A nanobody against the phenylalanyl-tRNA synthetase alpha chain

An arginine on a short helix marks this site on the Amycolatopsis phenylalanyl-tRNA synthetase alpha chain, offering a positive charge beside a patch of leucine, alanine and proline. The structures and outcomes here reflect how a prediction model sees the interface; none comes from an experiment.

The target: MSALPPVRRDLSIAVAAEDRAEDLGDRVRTALGEDADLVESVEIRHETPCAQLPQQALARLGAERHQKNLLVRLVLRPLDRTLSDAEANVLRDRAYAALHQGTEHQWSGSQPPQRKRGEAPGSRDSGFR

The starting nanobody: EVQLAESGGGLVEPGGSLRLSCAASGRISDFYFLGWGRQAPGKQRELVATIDSEGSTYYVDSVKGRFTISRDNAKNTVYLQMNSLKPEDTAVYYCNAVLQVGPFFFEASWGQGTQVTVSS

Here is the predicted structure of the unmutated complex.
Amino acid sequence: MSALPPVRRDLSIAVAAEDRAEDLGDRVRTALGEDADLVESVEIRHETPCAQLPQQALARLGAERHQKNLLVRLVLRPLDRTLSDAEANVLRDRAYAALHQGTEHQWSGSQPPQRKRGEAPGSRDSGFR
Amino acid sequence: EVQLAESGGGLVEPGGSLRLSCAASGRISDFYFLGWGRQAPGKQRELVATIDSEGSTYYVDSVKGRFTISRDNAKNTVYLQMNSLKPEDTAVYYCNAVLQVGPFFFEASWGQGTQVTVSS
């Protein structure tokens, strides 16, 4: 195990109900190609069957009742140097594109914020859609 | 871990009324959706009434006009007023809470259920 610190990114995705962490890990590594060696793990932190969600929540995900909503943690561990936030975000976005099967994308329309944000997006819950 | 505890079920004659209550361990003002589902014998559980954080309600057609969902944030309780009950309303009724943990991640919690039986 590398002595370098890992970088963690959480993804909120919709996937097939039968998808397991191994399946997700395989898809991420395939999508990342030469960068696949940076992927230490793909971990399912939480999952919610979409059949348990009201239609309004499914609409926000672009998900169907037969799918499931996952909170996934991508753990990236470099061997020779640390990853910048920008590099980790590129890898996260590629992983998201390979994993998410819903029609609404979490990163759609993202813009650099006007000021540096010191906290996660949930620290301000002002009308995010 | 959100805990949901239903009460108020029972046996009632057709045309009667019941009021279900659901006590929550977390603050209900923090939930994205609150609702009631039911599971009749031999059927899958279905959501029949929901209320969102802005107070907007939704009902399935089979209960519309007869059931009213409401919440009391001070008492941390969700209610289902069921009027004009019919034998087909017989089911185990479950309280449901949906928390938005992140912008696009939802957790659903369900209670243990309370039996409602409508028969003459």

Numbering runs sequentially along each chain, without an antibody scheme. The arginine is the target's Arg60, initially hydrogen-bonded to the binder's Tyr32. In the binder's CDR3, Phe104, Phe105 and Phe106 make backbone hydrogen bonds to the target's strands, while Phe106 also rests against the helix. Each variant is compared with the reference, the best design so far.

1. Replacing CDR3 Phe104 with Leu is predicted to strengthen binding. Leucine keeps the contact with the target's Gln106 and the backbone hydrogen bond to Asn69, loses the one to Ser12, and now lies against Arg60. The binder's Tyr58 also reaches the target's Gln56. A smaller aliphatic group may fit better along the arginine's hydrocarbon stem. This variant becomes the reference.

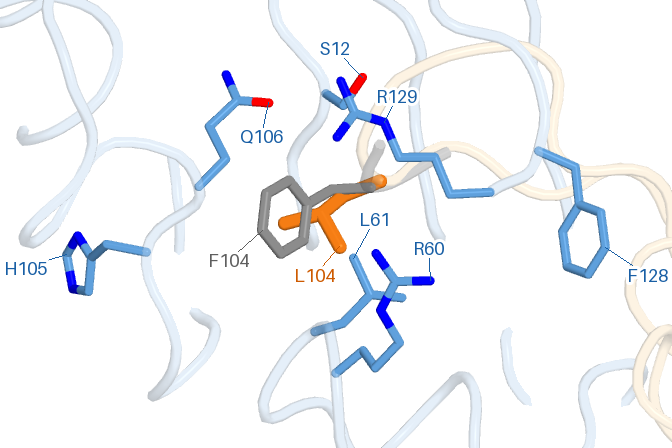
Phe104 to Leu near the target's Ser12, Arg60 and Gln106, with the old side chain gray, the new one orange and target residues blue. Only one of the repeated predictions is pictured each time, with dashes for its possible hydrogen bonds; a bond that most other predictions lack is treated as absent in the text.

2. Changing Leu104 to Ile is predicted to weaken binding greatly. The model can no longer place the nanobody reliably, so there are no new contacts to read. Isoleucine is leucine's size but branches next to the backbone, which may crowd a segment that hydrogen-bonds to the target's Asn69. Leucine stays.

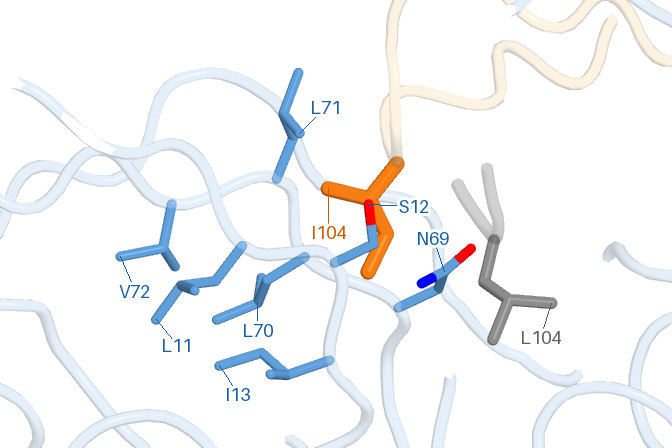
Leu104 to Ile, overlaid on the earlier pose, with the target's Ser12, Asn69 and Leu71.

3. Ser53 to Pro, in CDR2, leaves predicted binding about the same. Neither residue makes a lasting contact with the target, although the nanobody settles somewhat differently. The loop seems to tolerate proline's restricted backbone without profiting from it, and the reference is unchanged.

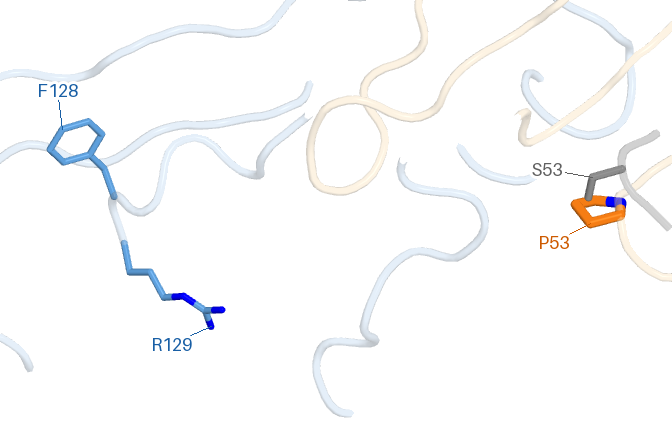
Ser53 to Pro, with the target's Phe128 and Arg129.

4. Replacing CDR3 Phe106 with Ser is predicted to destabilize the complex severely. The ring sat against the target's Leu53, Ala57 and Leu61, with its backbone bonded to Thr48 and Asn69; with serine, no dependable arrangement emerges. A small polar group presumably leaves that hydrophobic hollow unfilled. Phenylalanine is retained.

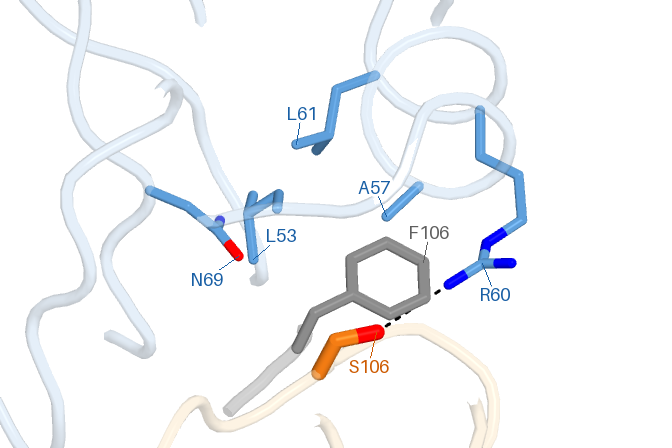
Phe106 to Ser, with the target's Leu53, Ala57, Arg60, Leu61 and Asn69.

5. Together, Gly102 to Leu and Leu104 to Ile in CDR3 are predicted to weaken binding sharply. The glycine had no persistent target contact, and the variant's position on the target is uncertain. Ile104 alone had the same effect, so this says little about Leu102 except that it offers no rescue. Neither is kept.

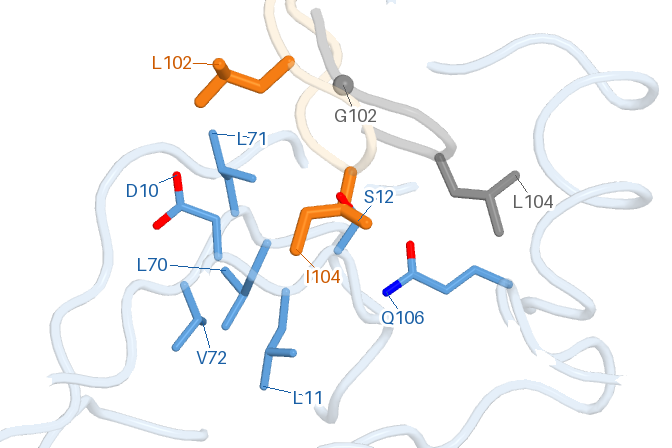
Gly102 to Leu and Leu104 to Ile, overlaid on the earlier pose, with the target's Asp10, Ser12, Leu71 and Gln106.

6. With Ser53 replaced by Ile, the complex is predicted to be more stable. The nanobody repositions, and where serine made no lasting contact, isoleucine grazes Ala120 in the target's C-terminal tail. So light a touch hardly explains the gain, which may owe more to the altered seating. This is the new reference.

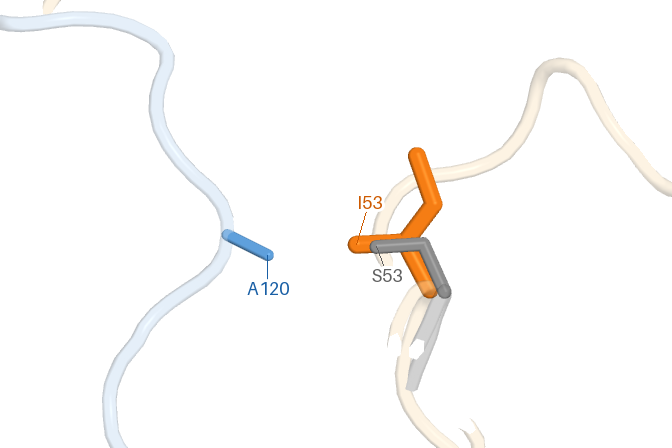
Ser53 to Ile beside the target's Ala120, with the old binder overlaid on the new pose.

7. Phe106 to Leu is predicted to weaken binding substantially. Leucine still meets the target's Leu53, Ala57 and Leu61 and keeps both backbone hydrogen bonds. The nanobody moves, however, and its Leu104 loses the target's Arg60 and trades its bond to Asn69 for one to Ser12. Hydrophobicity alone seems insufficient: the ring's size and flat shape may hold the neighboring backbone in place. Phe106 stays.

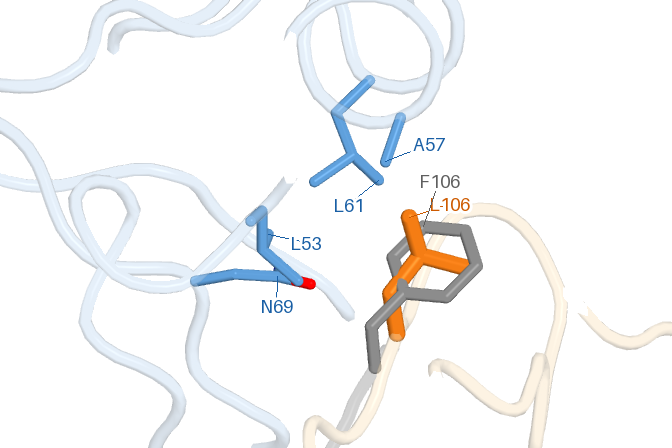
Phe106 to Leu, with the target's Leu53, Ala57, Leu61 and Asn69.

8. The CDR2 pair Ser56 to Thr and Tyr58 to Gln is predicted to destabilize the complex. Position 56 stays clear of the target either way. Tyr58 lay against the target's Gln56 and Phe128, whereas glutamine only brushes Gln56; as the nanobody shifts, its Phe33 also leaves the target's Ala57. The lost aromatic surface is a plausible cause, but the replacements are not separated. Both are dropped.

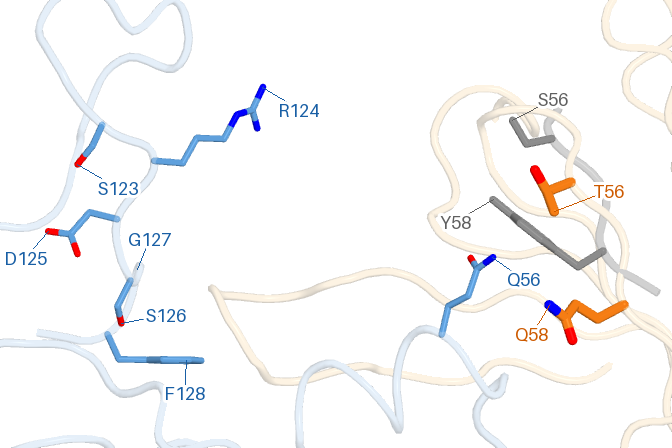
Ser56 to Thr and Tyr58 to Gln, with the target's Gln56 and Phe128.

9. In CDR1, Tyr32 to Trp is predicted to weaken binding markedly. In the current reference, tyrosine hydrogen-bonds to the backbone of the target's Ala120 and touches Pro121. Tryptophan instead lies on the helix at Gln56, Ala57 and Arg60. The binder's Pro103 gains a backbone bond to the target's Ser12, while its Phe33 loses Ala57. The bulky indole may force a poorer fit against the helix, and it is not adopted.

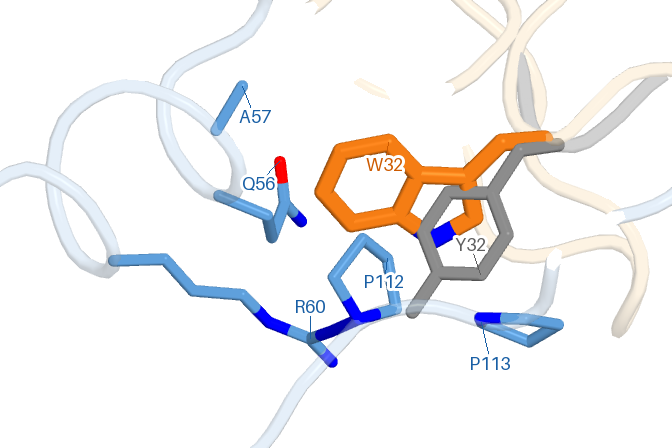
Tyr32 to Trp near the target's Gln56, Ala57 and Arg60, with the old binder overlaid on the new pose.

10. Replacing CDR2 Glu54 with Val is predicted to destabilize the complex. Glutamate only skims the target's Pro121, and valine makes no lasting contact in the shifted complex. The contacts explain little, though an exposed loop position may prefer a charged side chain. Glu54 remains.

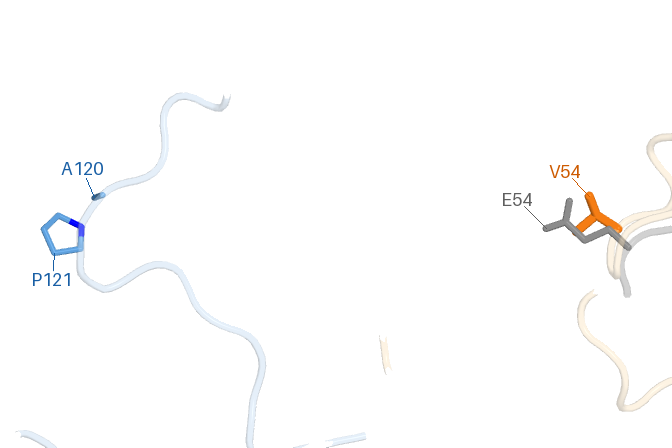
Glu54 to Val, with the target's Ala120 and Pro121.

11. Combining Leu104 to Thr with Phe106 to Ser is predicted to weaken binding drastically. Both hydrophobic side chains facing the target's helix are gone, and the model finds no convincing placement. Ser106 was enough to do this alone, so threonine, though branched like isoleucine, cannot be judged separately. The reference stands.

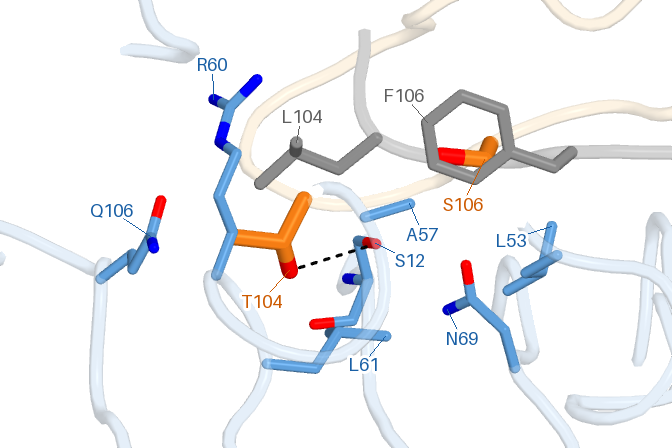
Leu104 to Thr and Phe106 to Ser, with the target's Leu53, Ala57, Arg60, Leu61 and Asn69.

12. Tyr59 to Thr, at the end of CDR2, is predicted to weaken binding. Neither side chain engages the target, yet the nanobody sits differently. Contacts give no explanation; tyrosine may support the binder's own structure, and it is kept.

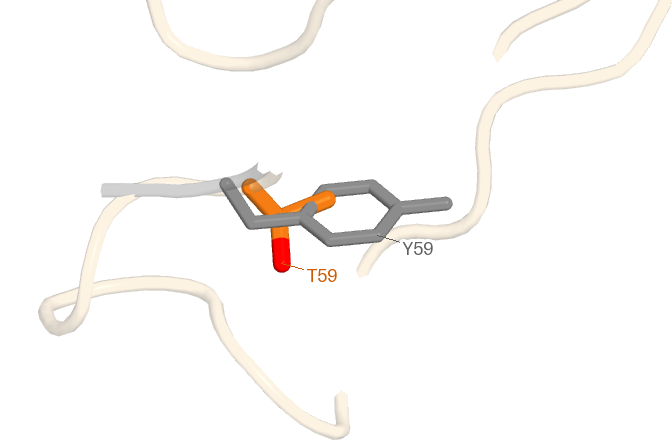
Tyr59 to Thr, with the old binder overlaid on the new pose and no target residue near enough to draw.

13. Making Tyr32 to Phe and Tyr58 to Arg together is predicted to destabilize the complex. Lacking a hydroxyl, Phe32 gives up the bond to the target's Ala120 and lies against Ala57 and Arg60, much as tryptophan did. Arg58 keeps the target's Gln56 but loses Phe128, and the binder's Phe33 again leaves Ala57. Either replacement could be responsible, and neither is carried forward.

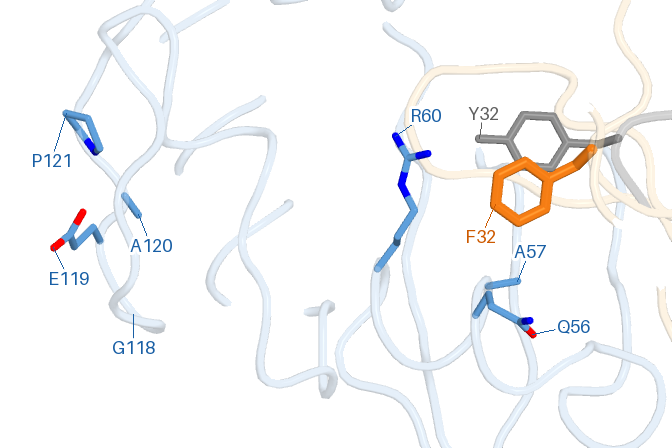
Tyr32 to Phe, with the target's Ala57, Arg60, Ala120 and Pro121.

14. Tyr32 to Asn, with Gln100 to Glu in CDR3, is predicted to strengthen binding greatly. Asn32 makes no steady contact, while position 100 leaves the target's Gly118 to form a salt bridge with Arg60. In the reseated complex, the binder's Pro103 backbone bonds to the target's Ser12, its Leu104 reaches Trp107, and its framework Trp110 hydrogen-bonds to Gln52. The binder's Phe33 loses Ala57 here too, so that contact seems dispensable. Charge pairing is an attractive explanation, perhaps with the smaller Asn32 making room, but neither replacement is tested alone. Both enter the reference.

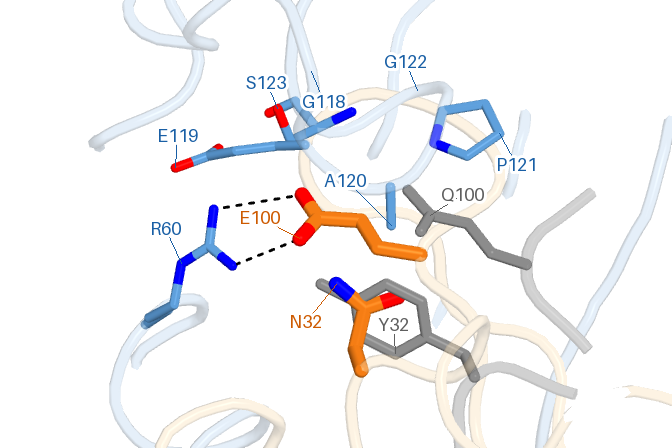
Tyr32 to Asn and Gln100 to Glu, with the target's Arg60, Gly118, Ala120 and Pro121.

15. Changing CDR3 Phe105 to Glu is predicted to destabilize the complex severely. The ring covered the target's His46, Glu47, Asn69, Leu70 and Leu71; glutamate keeps only Leu71. The binder's Pro103, Leu104 and Phe106 each lose a backbone hydrogen bond. The displaced nanobody gains framework contacts, including a salt bridge from its Glu46 to the target's Arg65, but these do not compensate. A carboxylate probably suits this partly hydrophobic strand surface poorly, so Phe105 stays.

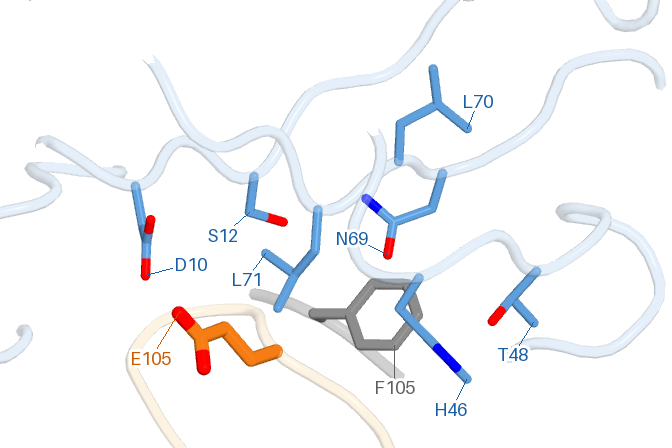
Phe105 to Glu, with the target's His46, Thr48, Asn69, Leu70 and Leu71.

16. Phe31 to Leu in CDR1, paired with Glu107 to Arg in CDR3, is predicted to weaken binding. Position 31 remains out of contact, and arginine brushes the target's His46 as well as Thr48, which glutamate already grazed. With the nanobody shifted, its Asp30 forms a salt bridge to the target's Arg115, which Glu100 also contacts, while Leu104 loses the target's Trp107. These changes identify no clear cause, and neither replacement is kept.

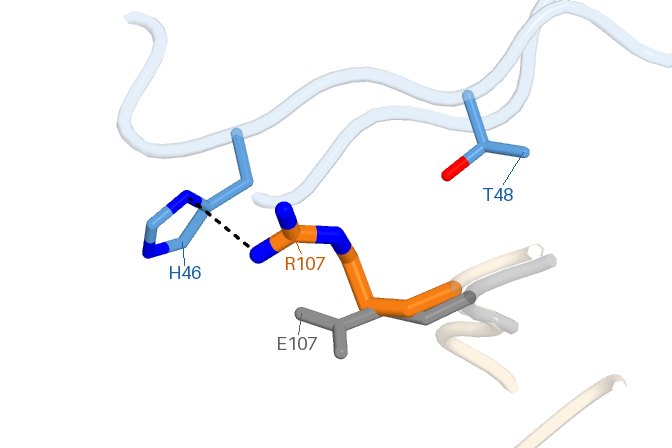
Glu107 to Arg, with the target's His46 and Thr48.

Variant 14 is the best overall, carrying Tyr32 to Asn, Ser53 to Ile, Gln100 to Glu and Phe104 to Leu. Its interface is modelled with confidence, and it is predicted to bind much more strongly than the starting nanobody.

The final sequence: EVQLAESGGGLVEPGGSLRLSCAASGRISDFNFLGWGRQAPGKQRELVATIDIEGSTYYVDSVKGRFTISRDNAKNTVYLQMNSLKPEDTAVYYCNAVLEVGPLFFEASWGQGTQVTVSS

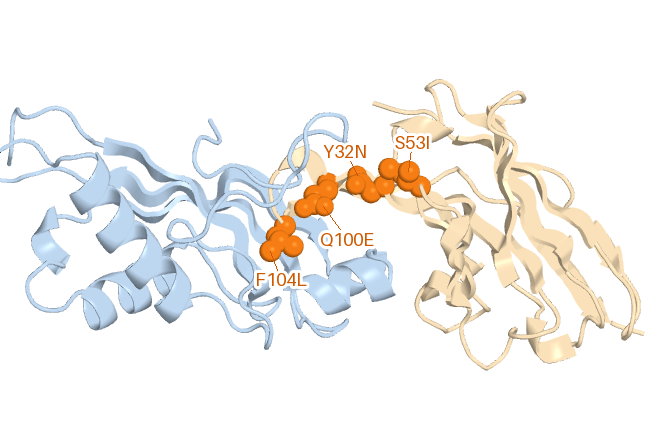
The final complex, with the target pale blue, the binder pale orange and side chains that differ from the start as orange spheres.

For this target, the predictions favor a CDR3 whose backbone hydrogen-bonds to the target's Ser12, Thr48 and Asn69, held by three hydrophobic side chains. Binder position 104 does best with leucine beside the target's Arg60, position 105 with phenylalanine across the strands, and position 106 with phenylalanine against Leu53, Ala57 and Leu61. They also favor Glu100 opposite the target's Arg60, in combination with the small, polar Asn32, and isoleucine at binder position 53, for less obvious reasons. Around this core, the binder's Phe33, Leu47, Thr50, Tyr58, Val98, Ala108 and Trp110 cover the target from Gln52 to Gln56.

The predictions argue against isoleucine at binder position 104, an acid at 105, smaller side chains at 106 and tryptophan at 32. They also support keeping the binder's Glu54 and Tyr59, despite their lack of direct contact in the final complex, and more tentatively Tyr58, which is only ever replaced alongside another residue.